Cas2 from Chloroflexota, a CRISPR-associated endoribonuclease, poses a mixed chemical problem. Its C-terminal strand offers backbone groups that need hydrogen-bond partners and bulky side chains that need cover, while the neighboring helices add charged and polar groups.

Target sequence: MLVVVCYDIPDDKRRNKASNILKGFGTRVQRSVFECDITSIQFDKLKENLKRVIEEGDGLRYYILCSNCIEKIEVVQGMPVTKTQLYFAV

Starting minibinder: SYKMLLRLFLRKLKEYAKQKISPEDVENLPGFELDEDDLSPDNTALYLFEKDGNYYVLVIDPKGNMEGYKIKSKKAYEELIEMAQDAQVAKLNQ

Predicted starting complex, target first:
């Protein structure tokens, strides 16, 4: 499934931790937006990881896209979508 | 513990590797990007990268030592992803 993850995290340390977690699940497509092509099991792991990072006042959203909706995505300008690279800090 | 899971990942990485390749060869792959801000003496950095039906792993330990691998199959690569995710979860829980 394709999960679009959008966050609004004012704190630099928490924001960096969130983006590092997201680098293990998908590709950054905007400054605070990731596209994650993942299984439901992987999505559960992602949600658990981000829950531990976010605090009151932070924004976090998940948009789960169906196949028909994925085909309708329009990219006008921005970073090319196709990094097939994952990163994990362990 | 996350240390046990990282050790398991590294063992399976060597088992699933088709060949060991130089870190420079991984770094020079088109589309691969090493972000120096990702590197920390507190972490082992694991980069997993797919290009043109080939699967690569770059490991950078806390001292900066690098090892590169080409993975034998998509299935092996996907298993390594899940193990890396599990290790990351374990580290967040400590």
């Amino acid at each position: 499934m394709l999960v679009v993850v959008c966050y609004d995290i004012p704190d630099d340390k928490r924001r960096n931790k969130a983006s590092n977690i997201l680098k293990g699940f998908g590709t950054r497509v905007q400054r605070s937006v990731f596209e994650c092509d993942i299984t439901s099991i992987q999505f559960d792991k992602l949600k658990e990881n981000l829950k531990r990072v976010i605090e009151e006042g932070d924004g976090l959203r998940y948009y789960i896209l169906c196949s028909n909706c994925i085909e309708k995505i329009e990219v006008v300008q921005g970073m090319p979508v196709t990094k097939t690279q994952l990163y994990f800090a362990v | 513990s996350y240390k046990m899971l990282l050790r398991l990942f590294l063992r399976k990485l060597k088992e699933y590797a088709k060949q060991k390749i130089s870190p420079e060869d991984v770094e020079n792959l088109p589309g691969f990007e090493l972000d120096e801000d990702d590197l920390s003496p507190d972490n082992t950095a694991l980069y997993l990268f797919e290009k043109d039906g080939n699967y690569y792993v770059l490991v950078i330990d806390p001292k900066g030592n690098m090892e590169g691998y080409k993975i034998k199959s998509k299935k092996a690569y996907e298993e390594l992803i899940e193990m890396a995710q599990d290790a990351q979860v374990a580290k967040l829980n400590q």

The 94-residue binder pairs its second strand with the target's terminal strand, and a loop and its third helix reach the target's helices. All structures and binding effects here are computed, and would need confirming by experiment. Each step mutates the best design so far and is compared with it.

## Step 1: L48F

L48F leaves predicted binding unchanged and is not kept. Leucine and phenylalanine at this strand position both pair with the backbone of target Leu86 and rest against target Phe88, so the ring finds no new partner.

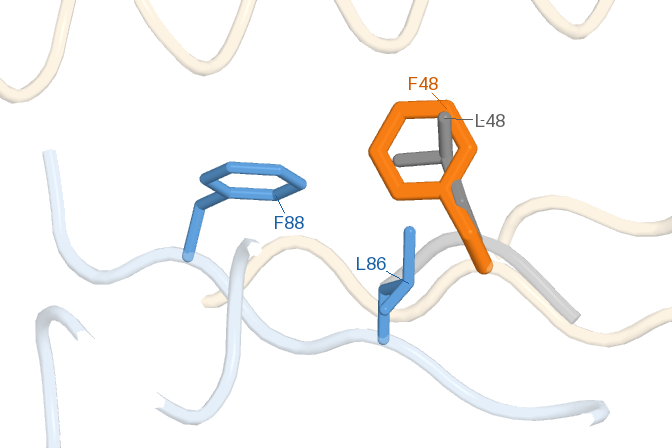
L48F beside target Leu86 and Phe88, with the old side chain gray, the new one orange and target residues blue. Only one of the repeated predictions is pictured each time, with dashes for its possible hydrogen bonds; the description keeps to bonds found in a majority of the models.

## Step 2: G31N/E50L

Predicted binding is about the same with G31N/E50L, so the starting design stays. Binder Asn31 only grazes the target from its loop. On the strand, binder Leu50 gives up a hydrogen bond to target Thr84 but retains their backbone pairing, which may matter more.

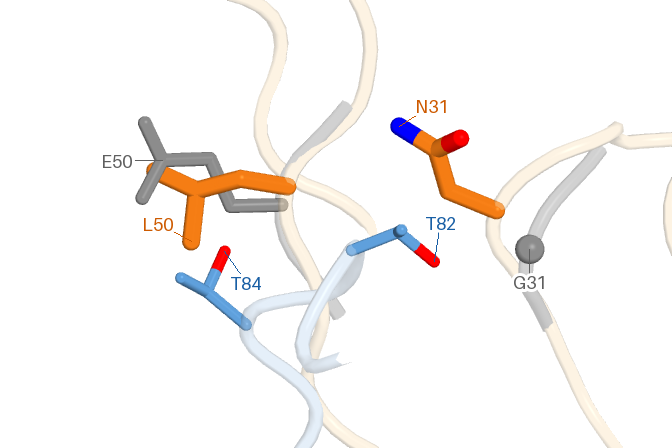
G31N/E50L with target Thr82 and Thr84.

## Step 3: L46W/I81F

L46W/I81F is predicted to impair binding severely. Originally, binder Leu46 on the strand lies against target Phe88, and binder Ile81 on the third helix meets target Leu86. The variant cannot be placed reliably on the target. Two larger rings may overcrowd the interface, though neither can be blamed alone.

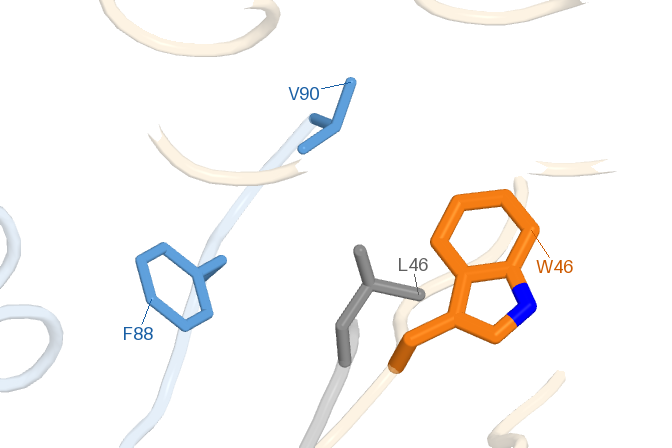
L46W overlaid on the earlier design's pose, with target Phe88 and Val90.

## Step 4: D35E/N43T

D35E/N43T is predicted to improve binding, and both mutations are carried forward. In the binder's loop, Glu35 keeps the salt bridge to target Lys23 and adds packing against it and target Tyr87, plausibly through its extra methylene. Binder Thr43 touches target Ala89 as asparagine did.

Other contacts shift too. Binder Asp38 lets go of target Lys23 and Tyr87, binder Asp37 gains hydrogen bonds to target Asn20 and Tyr87, and binder Gln85 gains one to target Gln42.

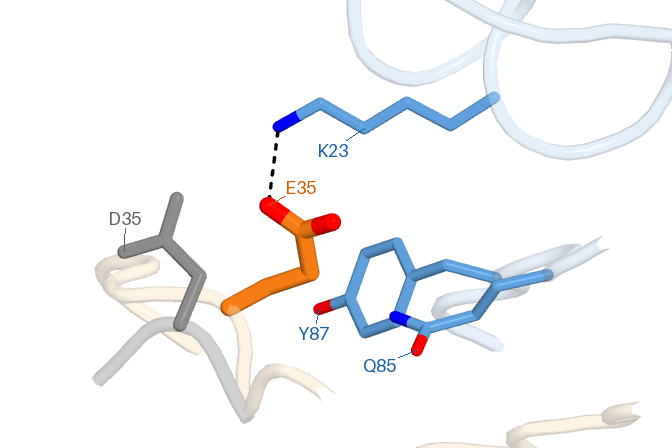
D35E with target Lys23, Gln85 and Tyr87.

## Step 5: T44V/K51D/A76Q

T44V/K51D/A76Q brings a predicted gain and becomes the best design so far. Binder Val44 keeps the backbone pairing with target Val90, while binder positions 51 and 76 make no lasting target contact before or after. The contacts do not explain the gain, and no single mutation can take credit.

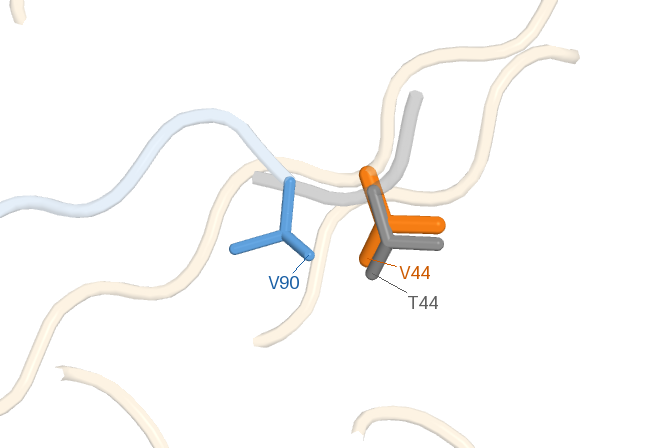
T44V next to target Val90.

## Step 6: A84G

A84G is predicted to weaken binding. The methyl of binder Ala84 sits against target Phe88, which glycine scarcely reaches. Losing this packing, and perhaps some helix stability, seems to outweigh new contacts elsewhere. Binder Asp37 also loses its hydrogen bond to target Asn20.

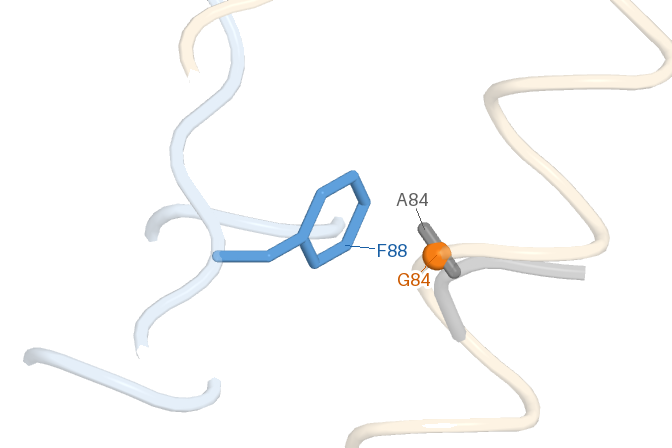
A84G and target Phe88.

## Step 7: Q85W

With Q85W, predicted binding is sharply reduced. Binder Gln85, on the third helix, hydrogen-bonds to the backbone of target Gly24 and nestles against target Phe25, Gln42 and Phe88. Tryptophan keeps these contacts and the variant adds others, so the contacts do not account for the loss. A rigid, bulky ring may fit here only with strain.

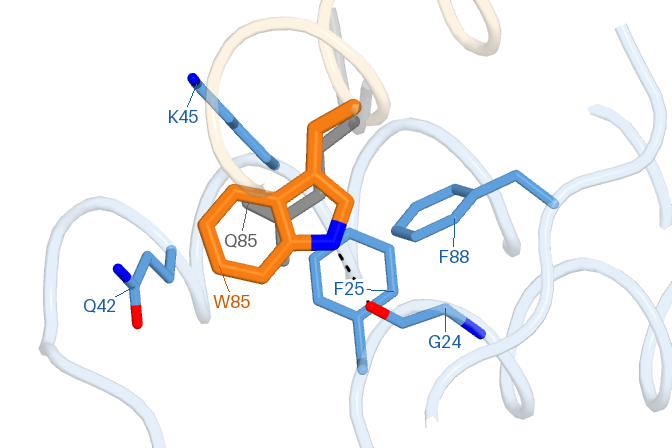
Q85W among target Gly24, Phe25, Gln42, Lys45 and Phe88.

## Step 8: E35D

The reversion E35D is predicted to diminish binding. Aspartate still forms the salt bridge with target Lys23 but no longer packs against it, and binder Asp37 loses its hydrogen bonds to target Asn20 and Tyr87. This isolates one mutation from step 4 and suggests that reach matters as well as charge.

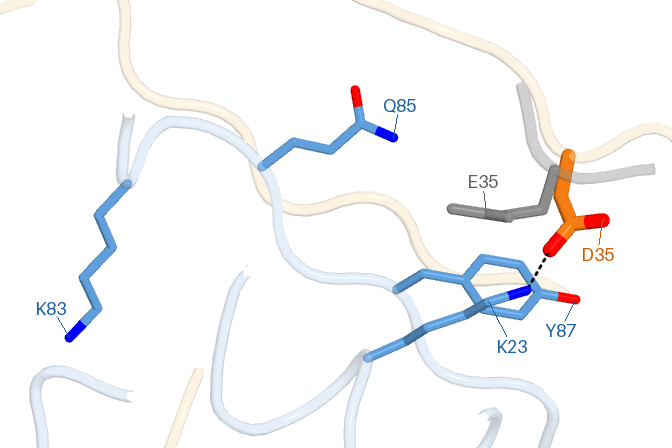
E35D with target Lys23 and Tyr87.

## Step 9: E35V/D37M

E35V/D37M produces a large predicted loss. Both new loop residues still touch the target, but Val35 cannot form the salt bridge to target Lys23, and Met37 gives up the hydrogen bonds to target Asn20 and Tyr87. Nonpolar contact appears to be a poor substitute for these polar partnerships.

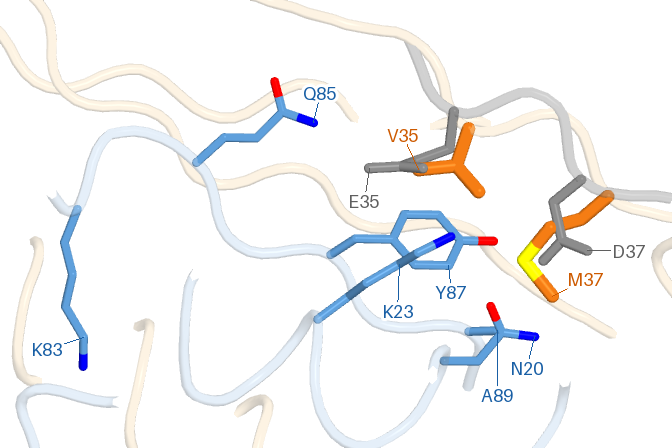
E35V/D37M near target Asn20, Lys23 and Tyr87.

## Step 10: D86W

D86W is predicted to impair binding. Binder Asp86 forms a salt bridge from the third helix to target Lys45, whereas the uncharged tryptophan only brushes that lysine. The lost charge pair is the likeliest cause, although the bond from binder Asp37 to target Asn20 also disappears.

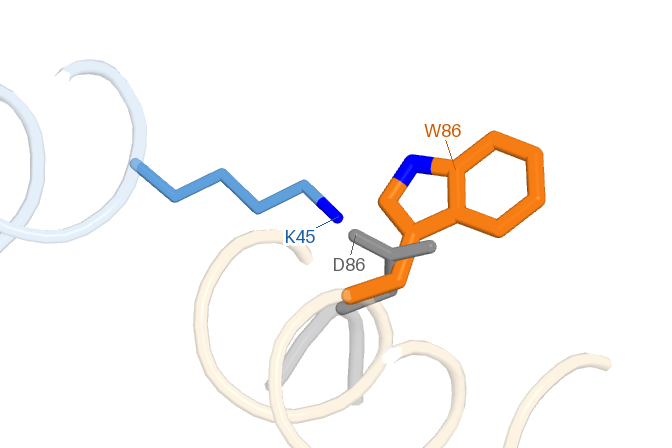
D86W beside target Lys45.

## Step 11: E35T

Predicted binding is reduced by E35T. Short, neutral threonine stays against target Tyr87 but loses target Lys23, and binder Asp37 again drops its hydrogen bonds. Glutamate may both engage the lysine and help position the neighboring loop.

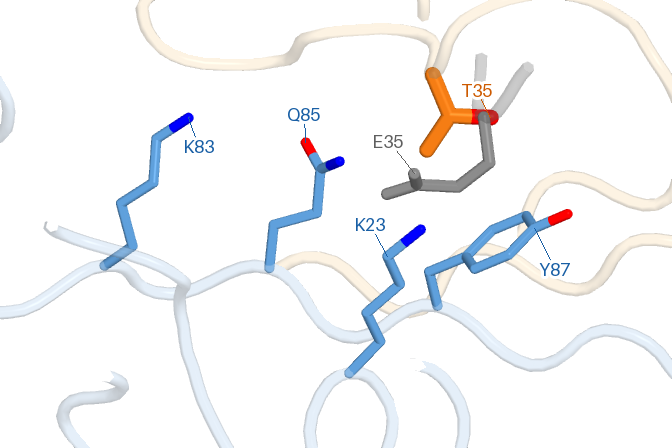
E35T with target Lys23 and Tyr87.

## Step 12: Q88A

Q88A is predicted to weaken binding. From the third helix, binder Gln88 spans target Ile21 and Phe88. Alanine loses the first and hardly meets the second, suggesting that this space needs a longer side chain. Binder Asn93 also stops packing against target Arg52.

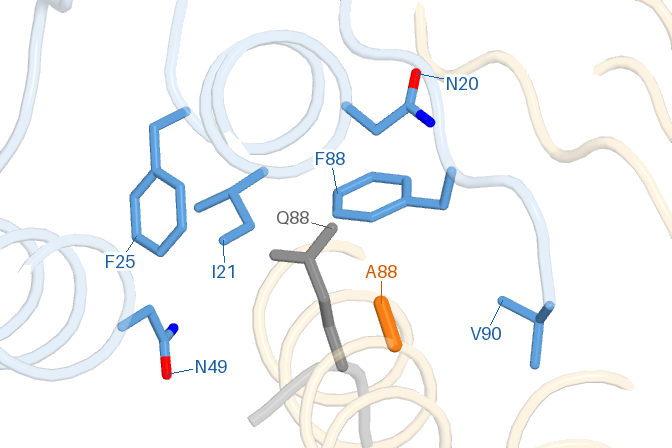
Q88A with target Ile21, Phe88 and Val90.

## Step 13: L48F/Q88A/N93S

L48F/Q88A/N93S is predicted to diminish binding greatly. Binder Phe48 keeps leucine's contacts, binder Ala88 again falls short of target Ile21, and binder Ser93 hydrogen-bonds to target Arg52 without asparagine's packing. The loss exceeds that from Q88A alone, but the extra cost could come from either added mutation or from the combination.

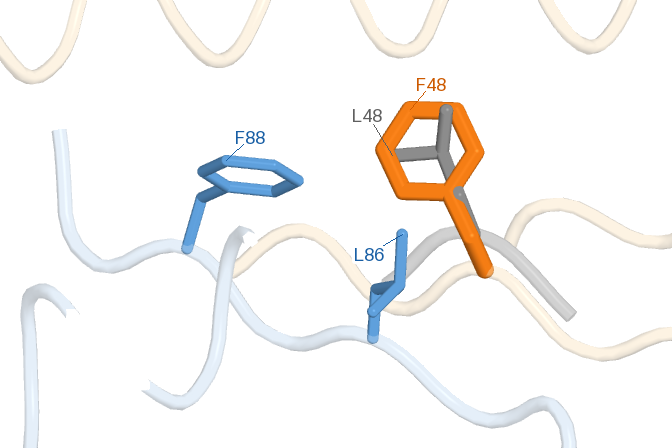
L48F with target Leu86 and Phe88.

## Step 14: L48Q/E82M

With L48Q/E82M, predicted binding is essentially unchanged, and neither mutation is kept. Binder Gln48 preserves the backbone pairing with target Leu86 and the contact with target Phe88, so this position seems tolerant. Binder position 82 stays on the fringe of target Gln42 and Lys45 with either side chain.

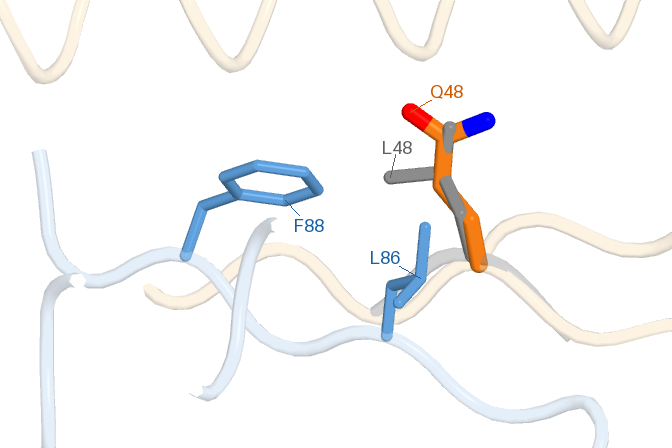
L48Q beside target Leu86 and Phe88.

## Step 15: L92V

L92V makes no appreciable difference to predicted binding, and leucine stays. Near the end of the third helix, valine retains target Ile21 while giving up target Lys17 and Asn49. Those outer contacts apparently contribute little.

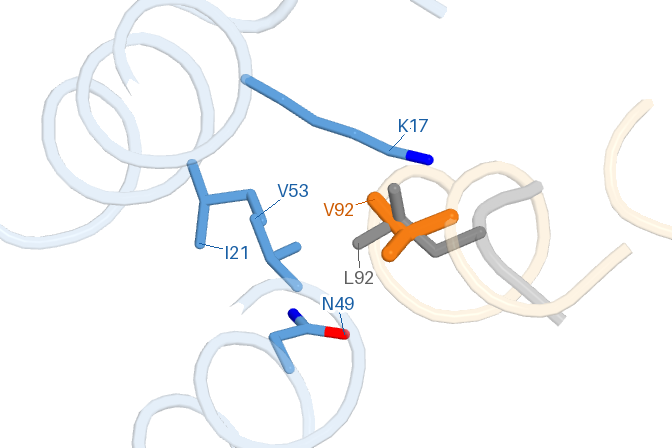
L92V among target Lys17, Ile21, Asn49 and Val53.

## Step 16: G31R/E50N

G31R/E50N gives a predicted loss. Binder Asn50 maintains the hydrogen bonds to target Thr84, and binder Arg31 merely skims target Thr82 and Gln85, so the contacts offer no clear cause. Both mutations make the binder more positive, but their effects cannot be separated.

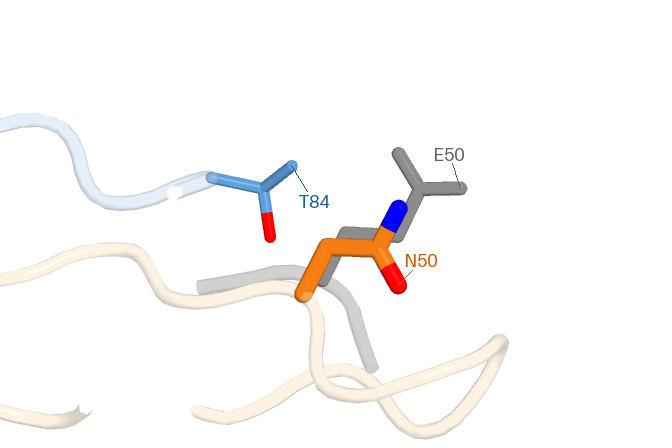
E50N next to target Thr84.

## Step 17: E35Y/A45V/Y47M

Predicted binding is reduced with E35Y/A45V/Y47M. Binder Tyr35 in the loop and binder Val45 and Met47 on the strand all lean on target Tyr87. However, the salt bridge to target Lys23 is gone, as is the hydrogen bond from binder Asp37 to target Tyr87. This fits the earlier preference for glutamate, though the strand mutations may contribute.

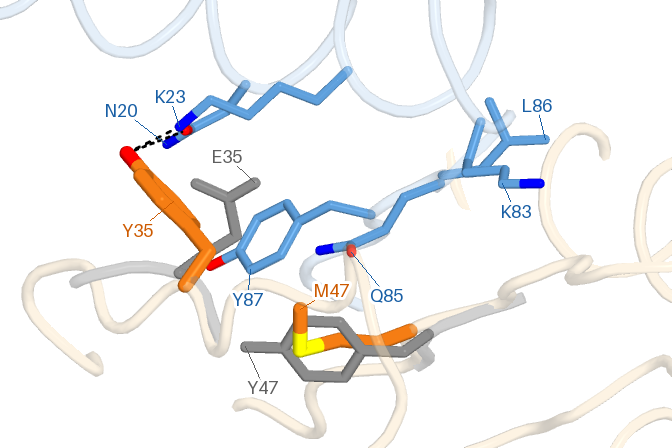
E35Y/Y47M near target Lys23 and Tyr87.

## Step 18: V89E

V89E is predicted to strengthen binding and is carried forward. On the third helix, glutamate keeps valine's contact with target Asn49 but comes close to target Glu48, a like charge that would ordinarily repel it. Nearby target Lys45 might compensate, but no salt bridge to Glu89 appears, and the gain remains unexplained.

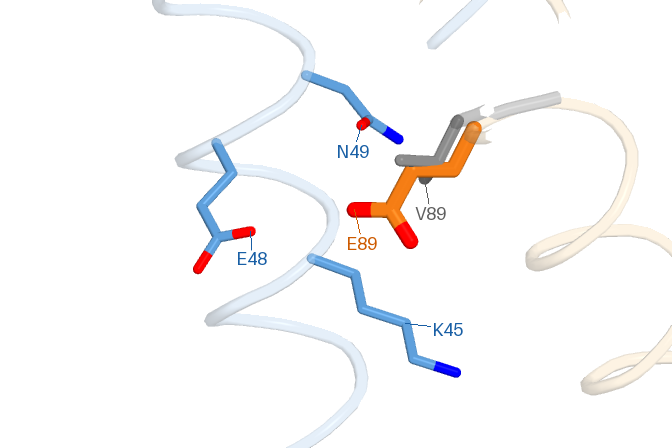
V89E with target Lys45, Glu48 and Asn49.

## Step 19: V44L/L46Y

V44L/L46Y is predicted to impair binding. Both strand positions keep their backbone pairing. Binder Tyr46 now reaches target Val90 as well as Phe88, while binder Ala87 loses its contact with that valine. The ring may displace existing packing, although here, as in step 3, position 46 does not change alone.

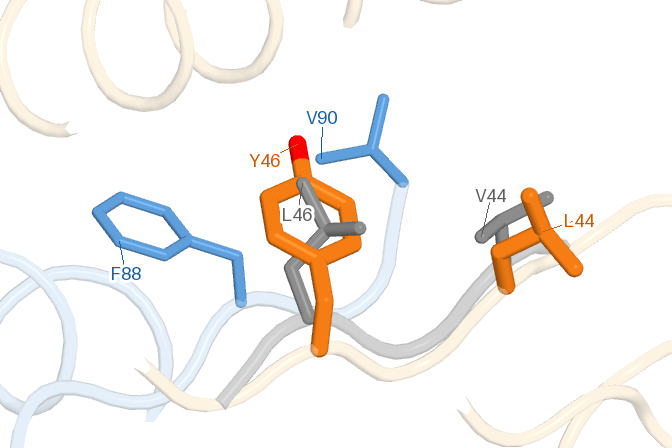
V44L/L46Y with target Phe88 and Val90.

## The resulting design

The best design overall comes from step 18 and carries D35E/N43T/T44V/K51D/A76Q/V89E. Its predicted binding is greatly improved over the start, and its interface is modelled with confidence.

Final sequence: SYKMLLRLFLRKLKEYAKQKISPEDVENLPGFELEEDDLSPDTVALYLFEDDGNYYVLVIDPKGNMEGYKIKSKKQYEELIEMAQDAQEAKLNQ

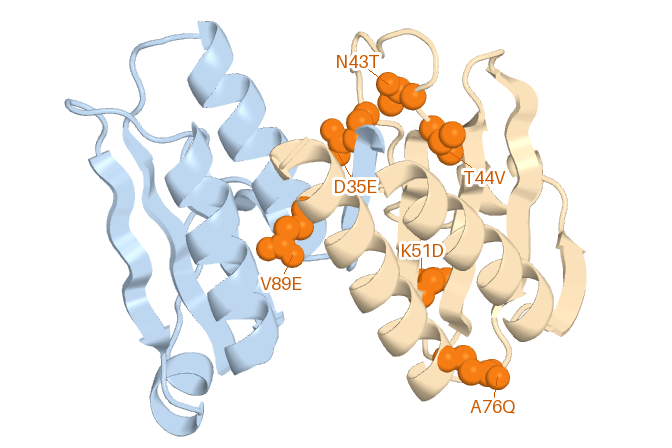
The final complex, with the target pale blue, the binder pale orange and side chains that differ from the start as orange spheres.

The predictions favor a binder whose strand positions 44, 46, 48 and 50 pair with the backbone of target Val90, Phe88, Leu86 and Thr84, respectively. Around target Phe88, they favor closely fitted binder side chains: leucine at 46, alanine at 84 and glutamines at 85 and 88. Binder positions 48, 82 and 92 appear more forgiving.

For the target's lysines, the predictions favor acidic partners: binder Glu35, with its full reach, for target Lys23, and binder Asp86 for target Lys45. Binder Asp37 supplies a hydrogen bond to target Tyr87, and glutamate is preferred to valine at binder position 89.

The changes to avoid, on these predictions, are shortening or neutralizing binder Glu35, replacing the acids that face the target with hydrophobic groups, trimming binder positions 84 or 88, and placing a large ring at binder position 85 or, less certainly, 46.